# A nanobody against a molybdate transport regulatory protein

A helical protein surface sets a binder a mixed chemical problem: it must cover exposed nonpolar side chains while accommodating the polar and charged groups between them. The target here was the molybdate transport system regulatory protein from Pseudomonadota, or possibly one domain of it. All structures and outcomes below come from modelling and remain unverified by experiment.

Target sequence: MDEEDDSAAKIAEAFPVLKVRVAFAPGIFIGPGKAALLAAIDETGSIRAAGARFAMSYRRAWTLVSELNAMFDEPLVSAGAGGRGGGGAKLTETGRFVMERFRSIEAAARAAAADDVERLTGRLKRESPP

Starting nanobody: EVQLQESGGGLVQAGGSLRLSCAASGSIGIIFLMGWYRQAPGKQREVVAVIDRSGLTDYVDSVKGRFTISRDNAKNTVYLQMNSLKPEDTAVYYCNVAPRSRGTSEEWGKGTLVTVSS

Co-folded model of the target and the binder:
Amino acid sequence: MDEEDDSAAKIAEAFPVLKVRVAFAPGIFIGPGKAALLAAIDETGSIRAAGARFAMSYRRAWTLVSELNAMFDEPLVSAGAGGRGGGGAKLTETGRFVMERFRSIEAAARAAAADDVERLTGRLKRESPP
Amino acid sequence: EVQLQESGGGLVQAGGSLRLSCAASGSIGIIFLMGWYRQAPGKQREVVAVIDRSGLTDYVDSVKGRFTISRDNAKNTVYLQMNSLKPEDTAVYYCNVAPRSRGTSEEWGKGTLVTVSS
């Protein structure tokens, strides 16, 4: 995962697309990829399964979770009911809060930028780039 | 770069215990994830246990209840306490650390051999 593309996930998207990243300090930021990973953990109950949705190795997914767990005043992901004495995962209250606040930031940015994005779209070359 | 030194392997009888350790040194930033992996002859390397900086852990099913991973953040050292060892646990054990998530290669140690006799 490259830091200039905070994306933990490769997501197929309809264009035009607006991507937002919030940087709190050098090397400390959250963007659509980390938010998507949190959402996938919430849905699957498993860091391994969440990473697999985005073709991440097990180690990469766990490294990103470890970064997220060090980023705020409380961990974002904790042990869930995995049924086998561990291995499952869930969002903490703080994890859900962070995910929801980021989604709210994205929505606000998308709404505020919609007219400008439309104006830029109207100036694109008639023929799509190769 | 980060240098990794595993120790604690050896020959032990089934039912016995071993404690592995792995110290990371060199150009060390924050290490977010530490882990133990193993590779038995003729098999692929598999995860044994991982531990993040906050203490969140995961284990492969075959070692749950028998192995315990821990870390000392001040010493950049990860440990694996292996109890109730079985011949199936025979493998070369590798430690691995993940400093930052950005684009550096994974860092692996040279491994330490664990042999469990029946």
């Amino acid at each position: 995962m490259d830091e200039e593309d905070d994306s933990a996930a490769k997501i197929a998207e309809a264009f035009p697309v607006l991507k937002v990243r919030v940087a709190f300090a050098p090397g400390i930021f959250i963007g659509p990829g980390k938010a998507a990973l949190l959402a996938a953990i919430d849905e699957t109950g498993s860091i391994r399964a969440a990473g697999a949705r985005f073709a991440m190795s097990y180690r990469r997914a766990w490294t990103l979770v470890s970064e997220l767990n060090a980023m705020f005043d409380e961990p974002l992901v904790s042990a869930g009911a995995g049924g086998r004495g561990g291995g499952g995962a869930k969002l903490t209250e703080t994890g859900r809060f962070v995910m929801e606040r980021f989604r709210s930031i994205e929505a606000a940015a998308r709404a505020a930028a919609a007219d400008d994005v439309e104006r830029l779209t109207g100036r694109l070359k008639r023929e799509s780039p190769p | 770069e980060v240098q990794l030194q595993e120790s604690g392997g050896g020959l032990v009888q089934a039912g016995g215990s071993l404690r592995l350790s792995c110290a990371a040194s060199g150009s060390i930033g924050i290490i977010f994830l530490m882990g133990w992996y193993r590779q038995a002859p003729g098999k692929q390397r598999e995860v044994v246990a991982v531990i993040d900086r906050s203490g969140l852990t995961d284990y492969v099913d075959s070692v749950k209840g028998r192995f315990t991973i821990s870390r000392d953040n001040a010493k950049n050292t990860v440990y694996l306490q292996m109890n109730s060892l079985k011949p199936e646990d025979t493998a070369v054990y590798y430690c691995n650390v993940a400093p930052r998530s950005r684009g550096t290669s994974e860092e692996w140690g040279k491994g330490t051999l664990v042999t469990v006799s029946s």

Numbering is sequential along each chain rather than by an antibody scheme. The site centred on a target helix bearing the aromatic Tyr58 and Trp62, the polar Thr63, Ser66 and Asn69, and the charged Arg59 and Glu67. The starting nanobody met it with all three binding loops (CDR1 to CDR3) and part of its framework. Every substitution was made in the nanobody, on the running best.

Round 1. Asp58→Glu in CDR2 was paired with Gly103→Thr in CDR3. Asp58 had hydrogen-bonded to target Tyr58 and rested on Trp62, while Gly103 shared a backbone hydrogen bond with target Met1. Predicted affinity was lower, and the starting design stayed. No reliable pose emerged. A branched threonine may have restricted the loop, but the two effects could not be separated.

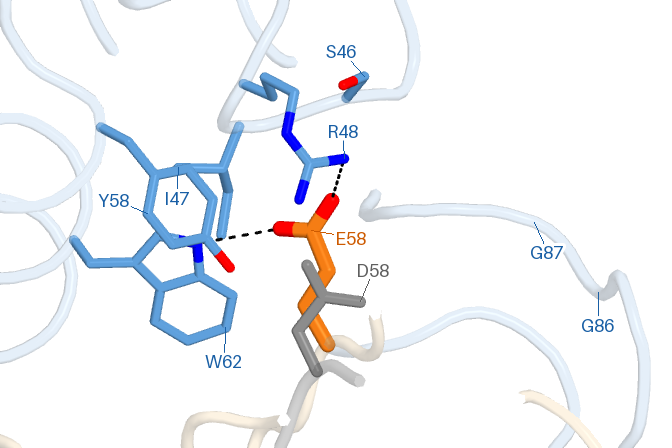
Asp58→Glu near target Tyr58 and Trp62, with the old side chain gray, the new one orange and target residues blue. In every panel, a dashed line is a polar contact in that particular model; the text counts only contacts that most of the models share.

Round 2. Val50→Ile and Asp58→Lys altered two CDR2 residues touching target Tyr58 and Trp62, and Arg100→Glu changed a CDR3 residue that grazed target Gly27 and Glu67. The variant was predicted to bind more weakly and was discarded. Its placement was uncertain. Lysine cannot accept a hydrogen bond as aspartate does, and either charge reversal could have been costly.

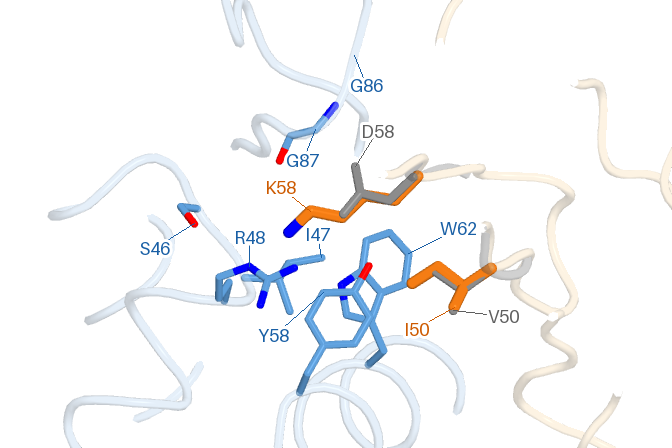
Asp58→Lys and Val50→Ile, superposed beside target Arg48, Tyr58 and Trp62.

Round 3. Ser54→Gly removed a CDR2 side chain at the fringe of target Asn69 and Pro75, and Ala98→Leu enlarged a CDR3 residue resting on target Thr63. The pair was predicted to destabilize the complex and was dropped. Without a dependable model, a looser CDR2 and a poorly fitting leucine were both possible causes.

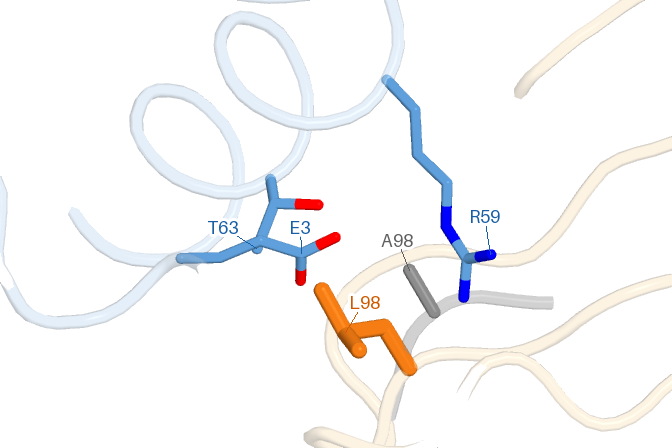
Ala98→Leu near target Arg59 and Thr63.

Round 4. Leu33→Asp in CDR1 and Leu56→Lys in CDR2 replaced two leucines lying against target Trp62. The first also touched target Thr63, and the second Ser78 and Ala79. Predicted affinity fell, and neither was kept. The binding geometry was unresolved, but covering an indole ring with charged groups probably cost hydrophobic contact and required shedding tightly held water.

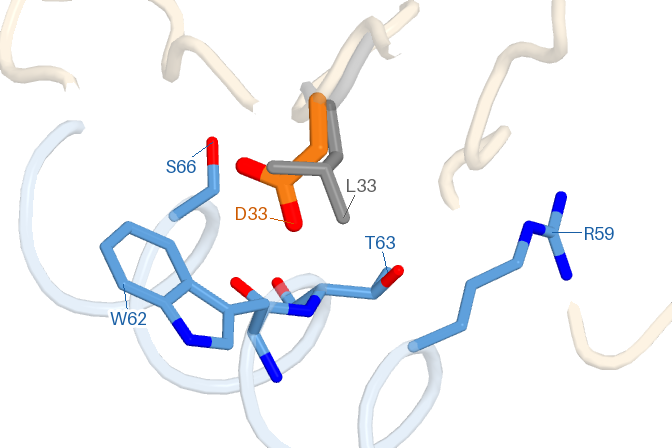
Leu33→Asp, superposed beside target Trp62 and Thr63.

Round 5. Phe32→Tyr and Leu33→Gly in CDR1 came with Arg102→Ala in CDR3. Phe32 had covered target Ser66, Glu67 and Ala70, Leu33 had covered Trp62 and Thr63, and Arg102 had only brushed Met1, Arg60 and Glu67. Weaker binding was predicted, leaving the running best unchanged. No convincing complex was obtained. Glycine may have left a cavity where leucine had been.

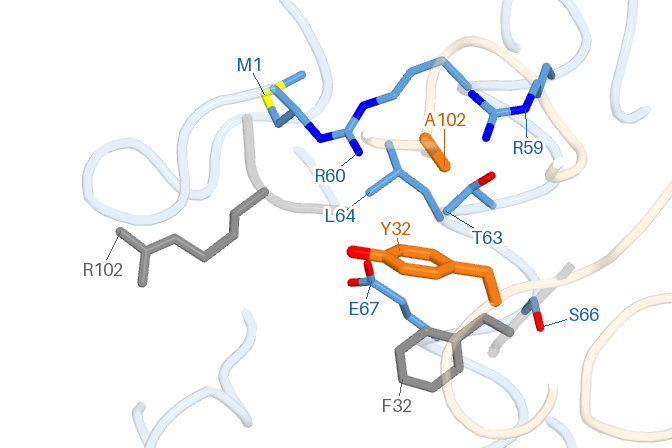
Phe32→Tyr and Arg102→Ala, superposed near target Arg60, Ser66 and Glu67.

Round 6. Ser101→Asp and Arg102→Asp placed two acids in CDR3. Ser101 had hydrogen-bonded to target Arg60 and Glu67, and Arg102 lay at the edge of both. The substitutions were predicted to destabilize the complex and were set aside. Repulsion from target Glu67 was a plausible cause, although no trustworthy pose was available to show it.

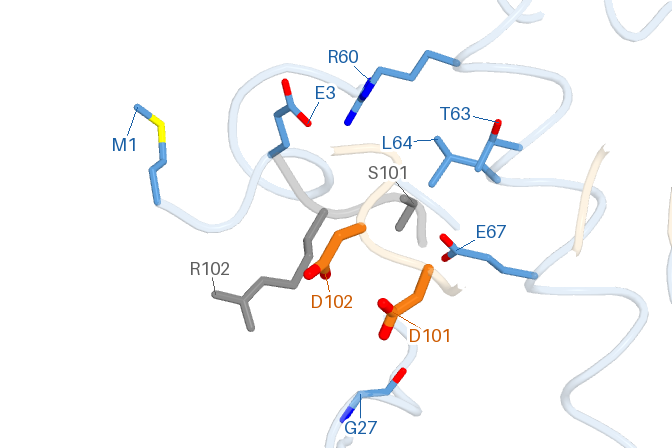
Ser101→Asp and Arg102→Asp near target Arg60 and Glu67.

Round 7. Ile30→Met changed a CDR1 residue with no lasting target contact, and Ser101→Trp removed the serine bonded to target Arg60 and Glu67. Predicted affinity was higher, and this variant became the running best. Neither new side chain held a steady contact, though nanobody Ser54 now packed against target Pro75. The contacts did little to explain the gain, but the bonds made by Ser101 appeared dispensable.

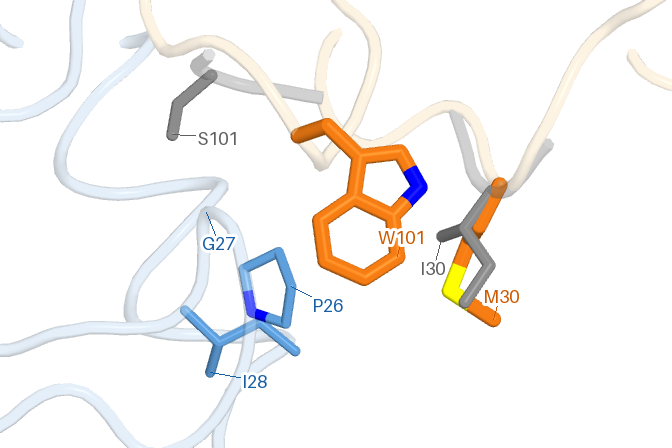
Ser101→Trp and Ile30→Met, superposed with target Pro26, Gly27 and Ile28 drawn.

Round 8. Leu33→Asn, Asp58→Phe and Glu106→Asp were combined. Leu33 had touched target Trp62, Thr63 and Ser66. Asp58 now had a salt bridge to target Arg48 alongside its contacts with Tyr58 and Trp62, and Glu106 in CDR3 paired with target Arg59. The variant was predicted to bind more weakly and was not retained. It found no well-defined pose. Phenylalanine could supply neither polar bond of Asp58, and asparagine offered less nonpolar surface than leucine.

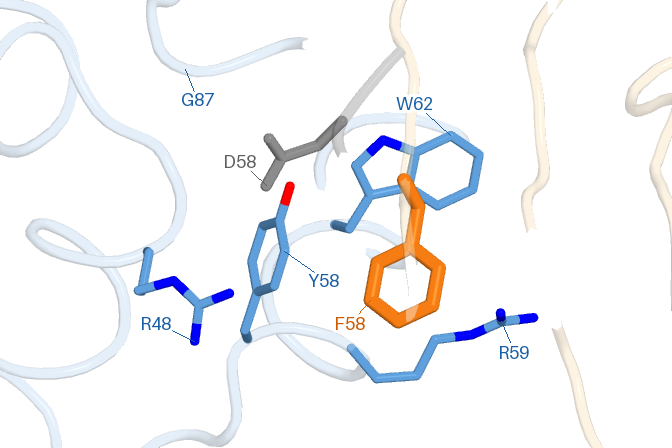
Asp58→Phe among target Arg48, Tyr58 and Trp62.

Round 9. Leu33→Tyr changed the residue over target Trp62, Thr63 and Ser66. In CDR3, Pro99→Val replaced a proline skimming target Glu67, and Trp101→Ser reverted a residue without steady contacts. The set was predicted to stabilize the complex and was carried forward. Tyr33 lay on target Thr63 and Ser66, while Val99 and Ser101 made no persistent contact. Nanobody Tyr37, Asp52 and Thr104 gained contacts with target Arg59, Trp62 and Glu67 respectively, although nanobody Asn96 lost its bond to Arg59. The benefit may have come from this wider resettling.

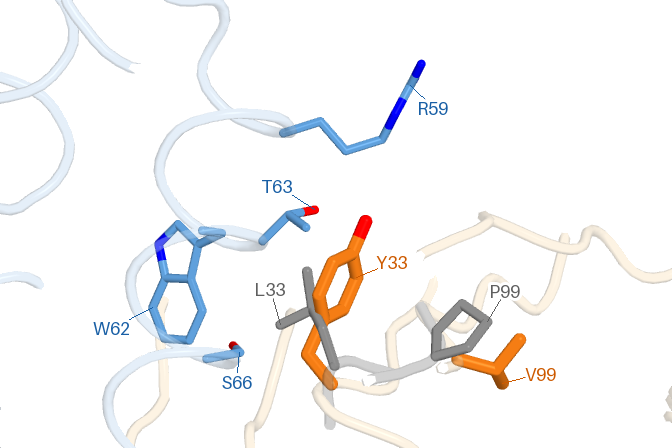
Leu33→Tyr and Pro99→Val with target Trp62, Thr63 and Ser66.

Round 10. Tyr33→Leu, Asp58→Glu and Glu106→Asp were tried together. Tyr33 had rested on target Thr63 and Ser66, Asp58 had engaged Arg48, Tyr58 and Trp62, and Glu106 had bonded to Arg59 and Thr63. Predicted affinity was essentially unchanged, so the running best stood. Leu33 packed on target Trp62. Glu58 lost the Arg48 salt bridge but hydrogen-bonded to both target aromatics, and Asp106 kept the Arg59 bridge. Preserving each residue's broad chemistry apparently let gains and losses balance.

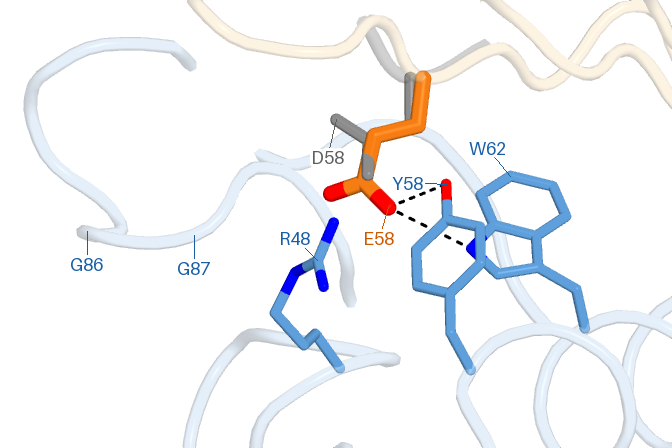
Asp58→Glu beside target Arg48, Tyr58 and Trp62.

Round 11. Leu56→Thr and Asp58→Ala shortened two CDR2 residues flanking target Trp62, the latter also bonded to Arg48 and Tyr58. Thr104→Arg replaced a CDR3 residue that touched target Thr63 and hydrogen-bonded to Glu67. Far weaker binding was predicted, and the variant was rejected. It could not be placed with confidence. Removing both nonpolar cover and a carboxylate from the aromatic patch probably contributed.

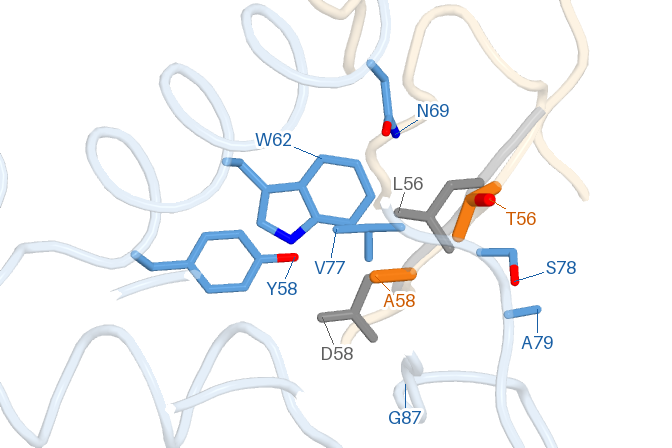
Leu56→Thr and Asp58→Ala, superposed around target Tyr58, Trp62 and Ala79.

Round 12. Phe32→Leu altered the cover over target Ser66, Glu67 and Ala70. Asp52→Ser changed a CDR2 residue that touched target Trp62 and hydrogen-bonded to Asn69, and Gly103→Arg changed one now lacking steady contact. Predicted affinity was lower, and the running best remained. Leu32 reached only target Ser66, Ser52 kept Trp62 but lost Asn69, and Arg103 found no regular partner. The smaller side chains at 32 and 52 seemingly had too little reach.

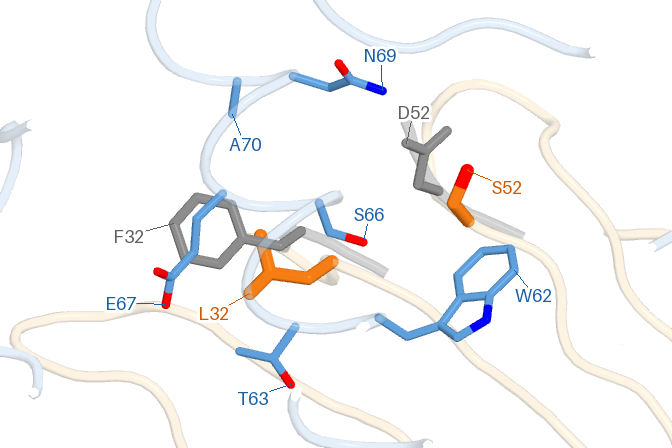
Phe32→Leu and Asp52→Ser along target Trp62, Ser66, Asn69 and Ala70.

Round 13. Ala98→Lys and Arg102→Leu both lay in CDR3, where Ala98 just reached target Thr63 and Arg102 had no stable partner. The pair was predicted to destabilize the complex severely and was not adopted. No credible pose resulted, and the sparse earlier contacts did not explain so large a loss.

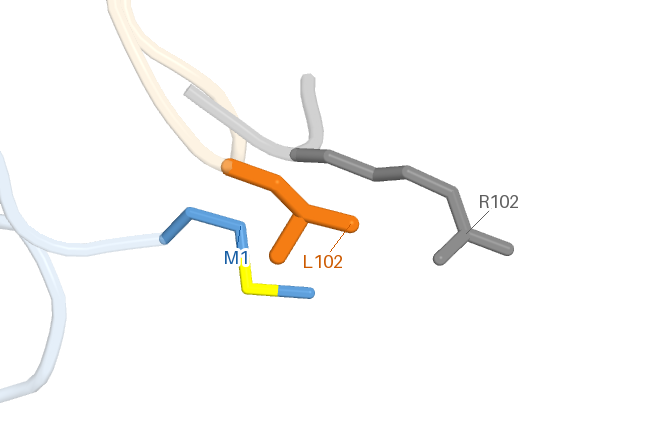
Arg102→Leu, superposed with target Met1 drawn.

Round 14. Tyr33→Asp and Asp52→Tyr exchanged a ring and an acid. Tyr33 had lain on target Thr63 and Ser66, and Asp52 had contacted Trp62 and Asn69. Predicted affinity was much lower, and the exchange was abandoned. The modelled arrangement was unreliable. Aspartate at 33 may again have been hard to bury, while tyrosine at 52 may have crowded the helix.

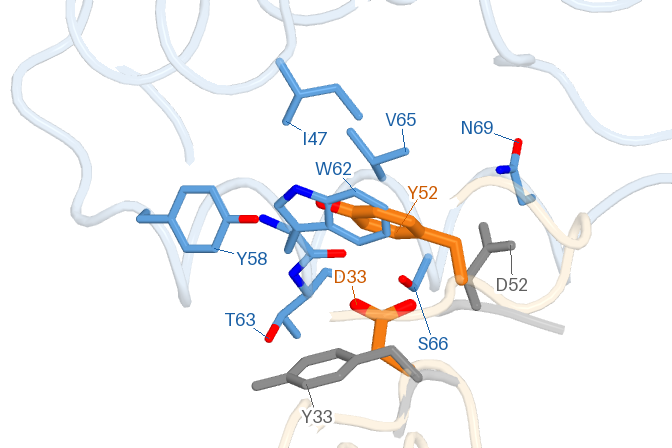
Asp52→Tyr and Tyr33→Asp, superposed against target Trp62, Thr63, Ser66 and Asn69.

Round 15. Tyr33→Gln removed the ring over target Thr63 and Ser66. In CDR2, Ile51→Trp and Tyr59→Asp changed residues with only glancing contacts, the first to target Trp62 and the second to Arg48 and Gly85. The variant was predicted to bind far more weakly and went no further. Its pose was undetermined. Besides lost packing at 33, a bulky tryptophan could have distorted CDR2, since position 51 usually faces into the nanobody.

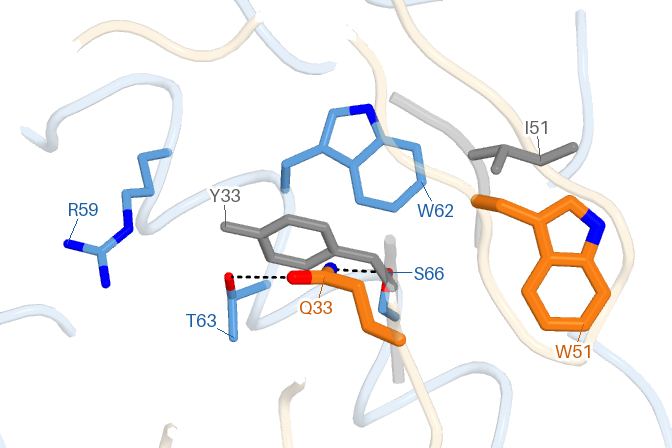
Tyr33→Gln and Ile51→Trp near target Trp62, Thr63 and Ser66.

Round 16. Thr57→Tyr enlarged a CDR2 residue that grazed target Trp62 and Gly87, and Glu106→Asp shortened the partner of target Arg59 and Thr63. A large drop in affinity was predicted, so both were discarded. Tyr57 packed on target Ala79 and Gly88, and Asp106 kept its salt bridge, but the nanobody shifted. Its Phe32 left target Glu67 and Ala70 for Trp62. Since Asp106 had been tolerated in round 10, the tyrosine was the likelier cause, perhaps gaining local contact at the expense of the overall fit.

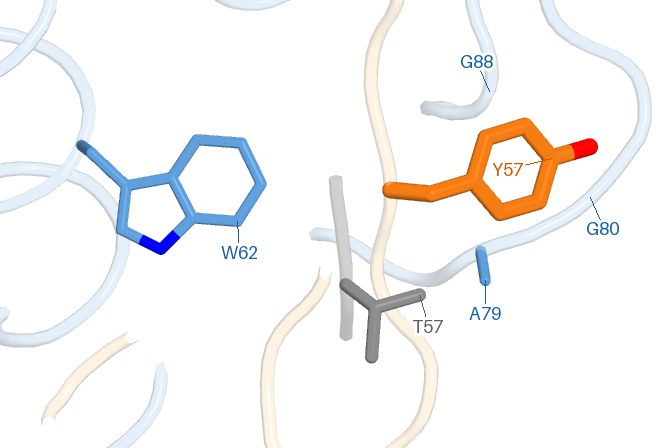
Thr57→Tyr beside target Trp62, Ala79 and Gly88.

Round 17. Phe32→Val, Ser54→Asp and Thr104→Val touched all three loops. Phe32 had spanned target Ser66, Glu67 and Ala70, Ser54 had rested on Pro75, and Thr104 had bonded to Glu67. The combination was predicted to destabilize the complex greatly and was not kept. No secure pose was found. Any of the three could have contributed, by shrinking a packing surface, setting a charge against proline or deleting a bonding hydroxyl.

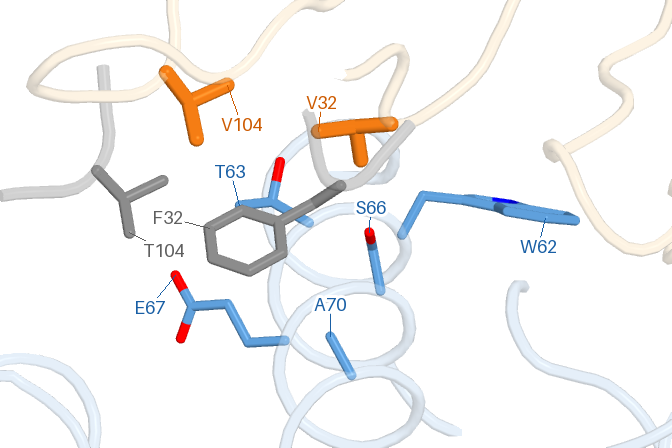
Phe32→Val and Thr104→Val near target Thr63, Ser66 and Glu67.

Round 18. Arg53→Tyr in CDR2 joined Ala98→Lys and Arg102→Leu. Neither arginine had a steady target contact, and Ala98 only skimmed target Thr63. Predicted affinity was far higher, and the variant became the running best. The pose shifted, bringing Lys98 onto target Thr63 and Leu102 onto Pro26. Nanobody Arg100 now packed on target Gly27 and Ile28 and hydrogen-bonded to the Ala70 backbone, while framework Tyr37 and Val47 lost contacts. Only Tyr53 distinguished this variant from round 13, so it made the difference in this background, yet it merely brushed target Ala70. It may have favored the new pose indirectly, though its contacts did not show how.

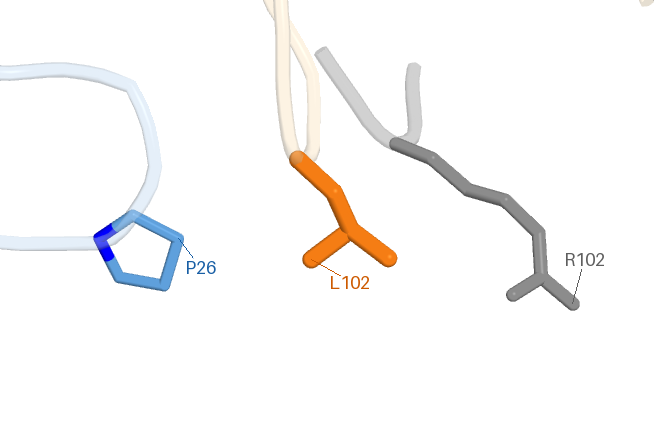
Arg102→Leu, superposed beside target Pro26.

The round 18 design was the best overall, with a confidently modelled interface and far higher predicted affinity than the start. It carried Ile30→Met, Leu33→Tyr, Arg53→Tyr, Ala98→Lys, Pro99→Val and Arg102→Leu.

Final nanobody: EVQLQESGGGLVQAGGSLRLSCAASGSIGMIFYMGWYRQAPGKQREVVAVIDYSGLTDYVDSVKGRFTISRDNAKNTVYLQMNSLKPEDTAVYYCNVKVRSLGTSEEWGKGTLVTVSS

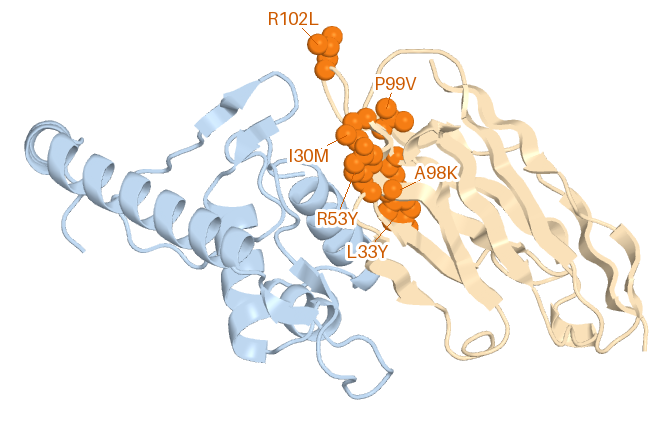
The final complex, with the target pale blue, the nanobody pale orange and side chains differing from the start as orange spheres.

The predictions favored a binder built around target Trp62, enclosed by nanobody Tyr33, Val50, Asp52, Leu56 and Asp58. They favored a sizeable hydrophobic or aromatic residue at 33, leucine at 56, and phenylalanine at 32 over target Ser66 and Glu67. The preferred polar partners were an acid at 58 for target Tyr58 and aspartate at 52 for target Asn69, with a small serine at 54 against target Pro75. In CDR3, the best model used Lys98 on target Thr63, and Arg100 and Leu102 on the target's Pro26 to Ile28 segment, an arrangement seen only together with Tyr53.

The predictions disfavored variants with small or strongly polar residues at 33, charged or shortened ones at 56, no acid at 58, a smaller side chain at 32, added bulk at 51, 52 or 57, or paired acids at 101 and 102. Because every round combined substitutions, these preferences apply most safely to the combinations in which they were seen.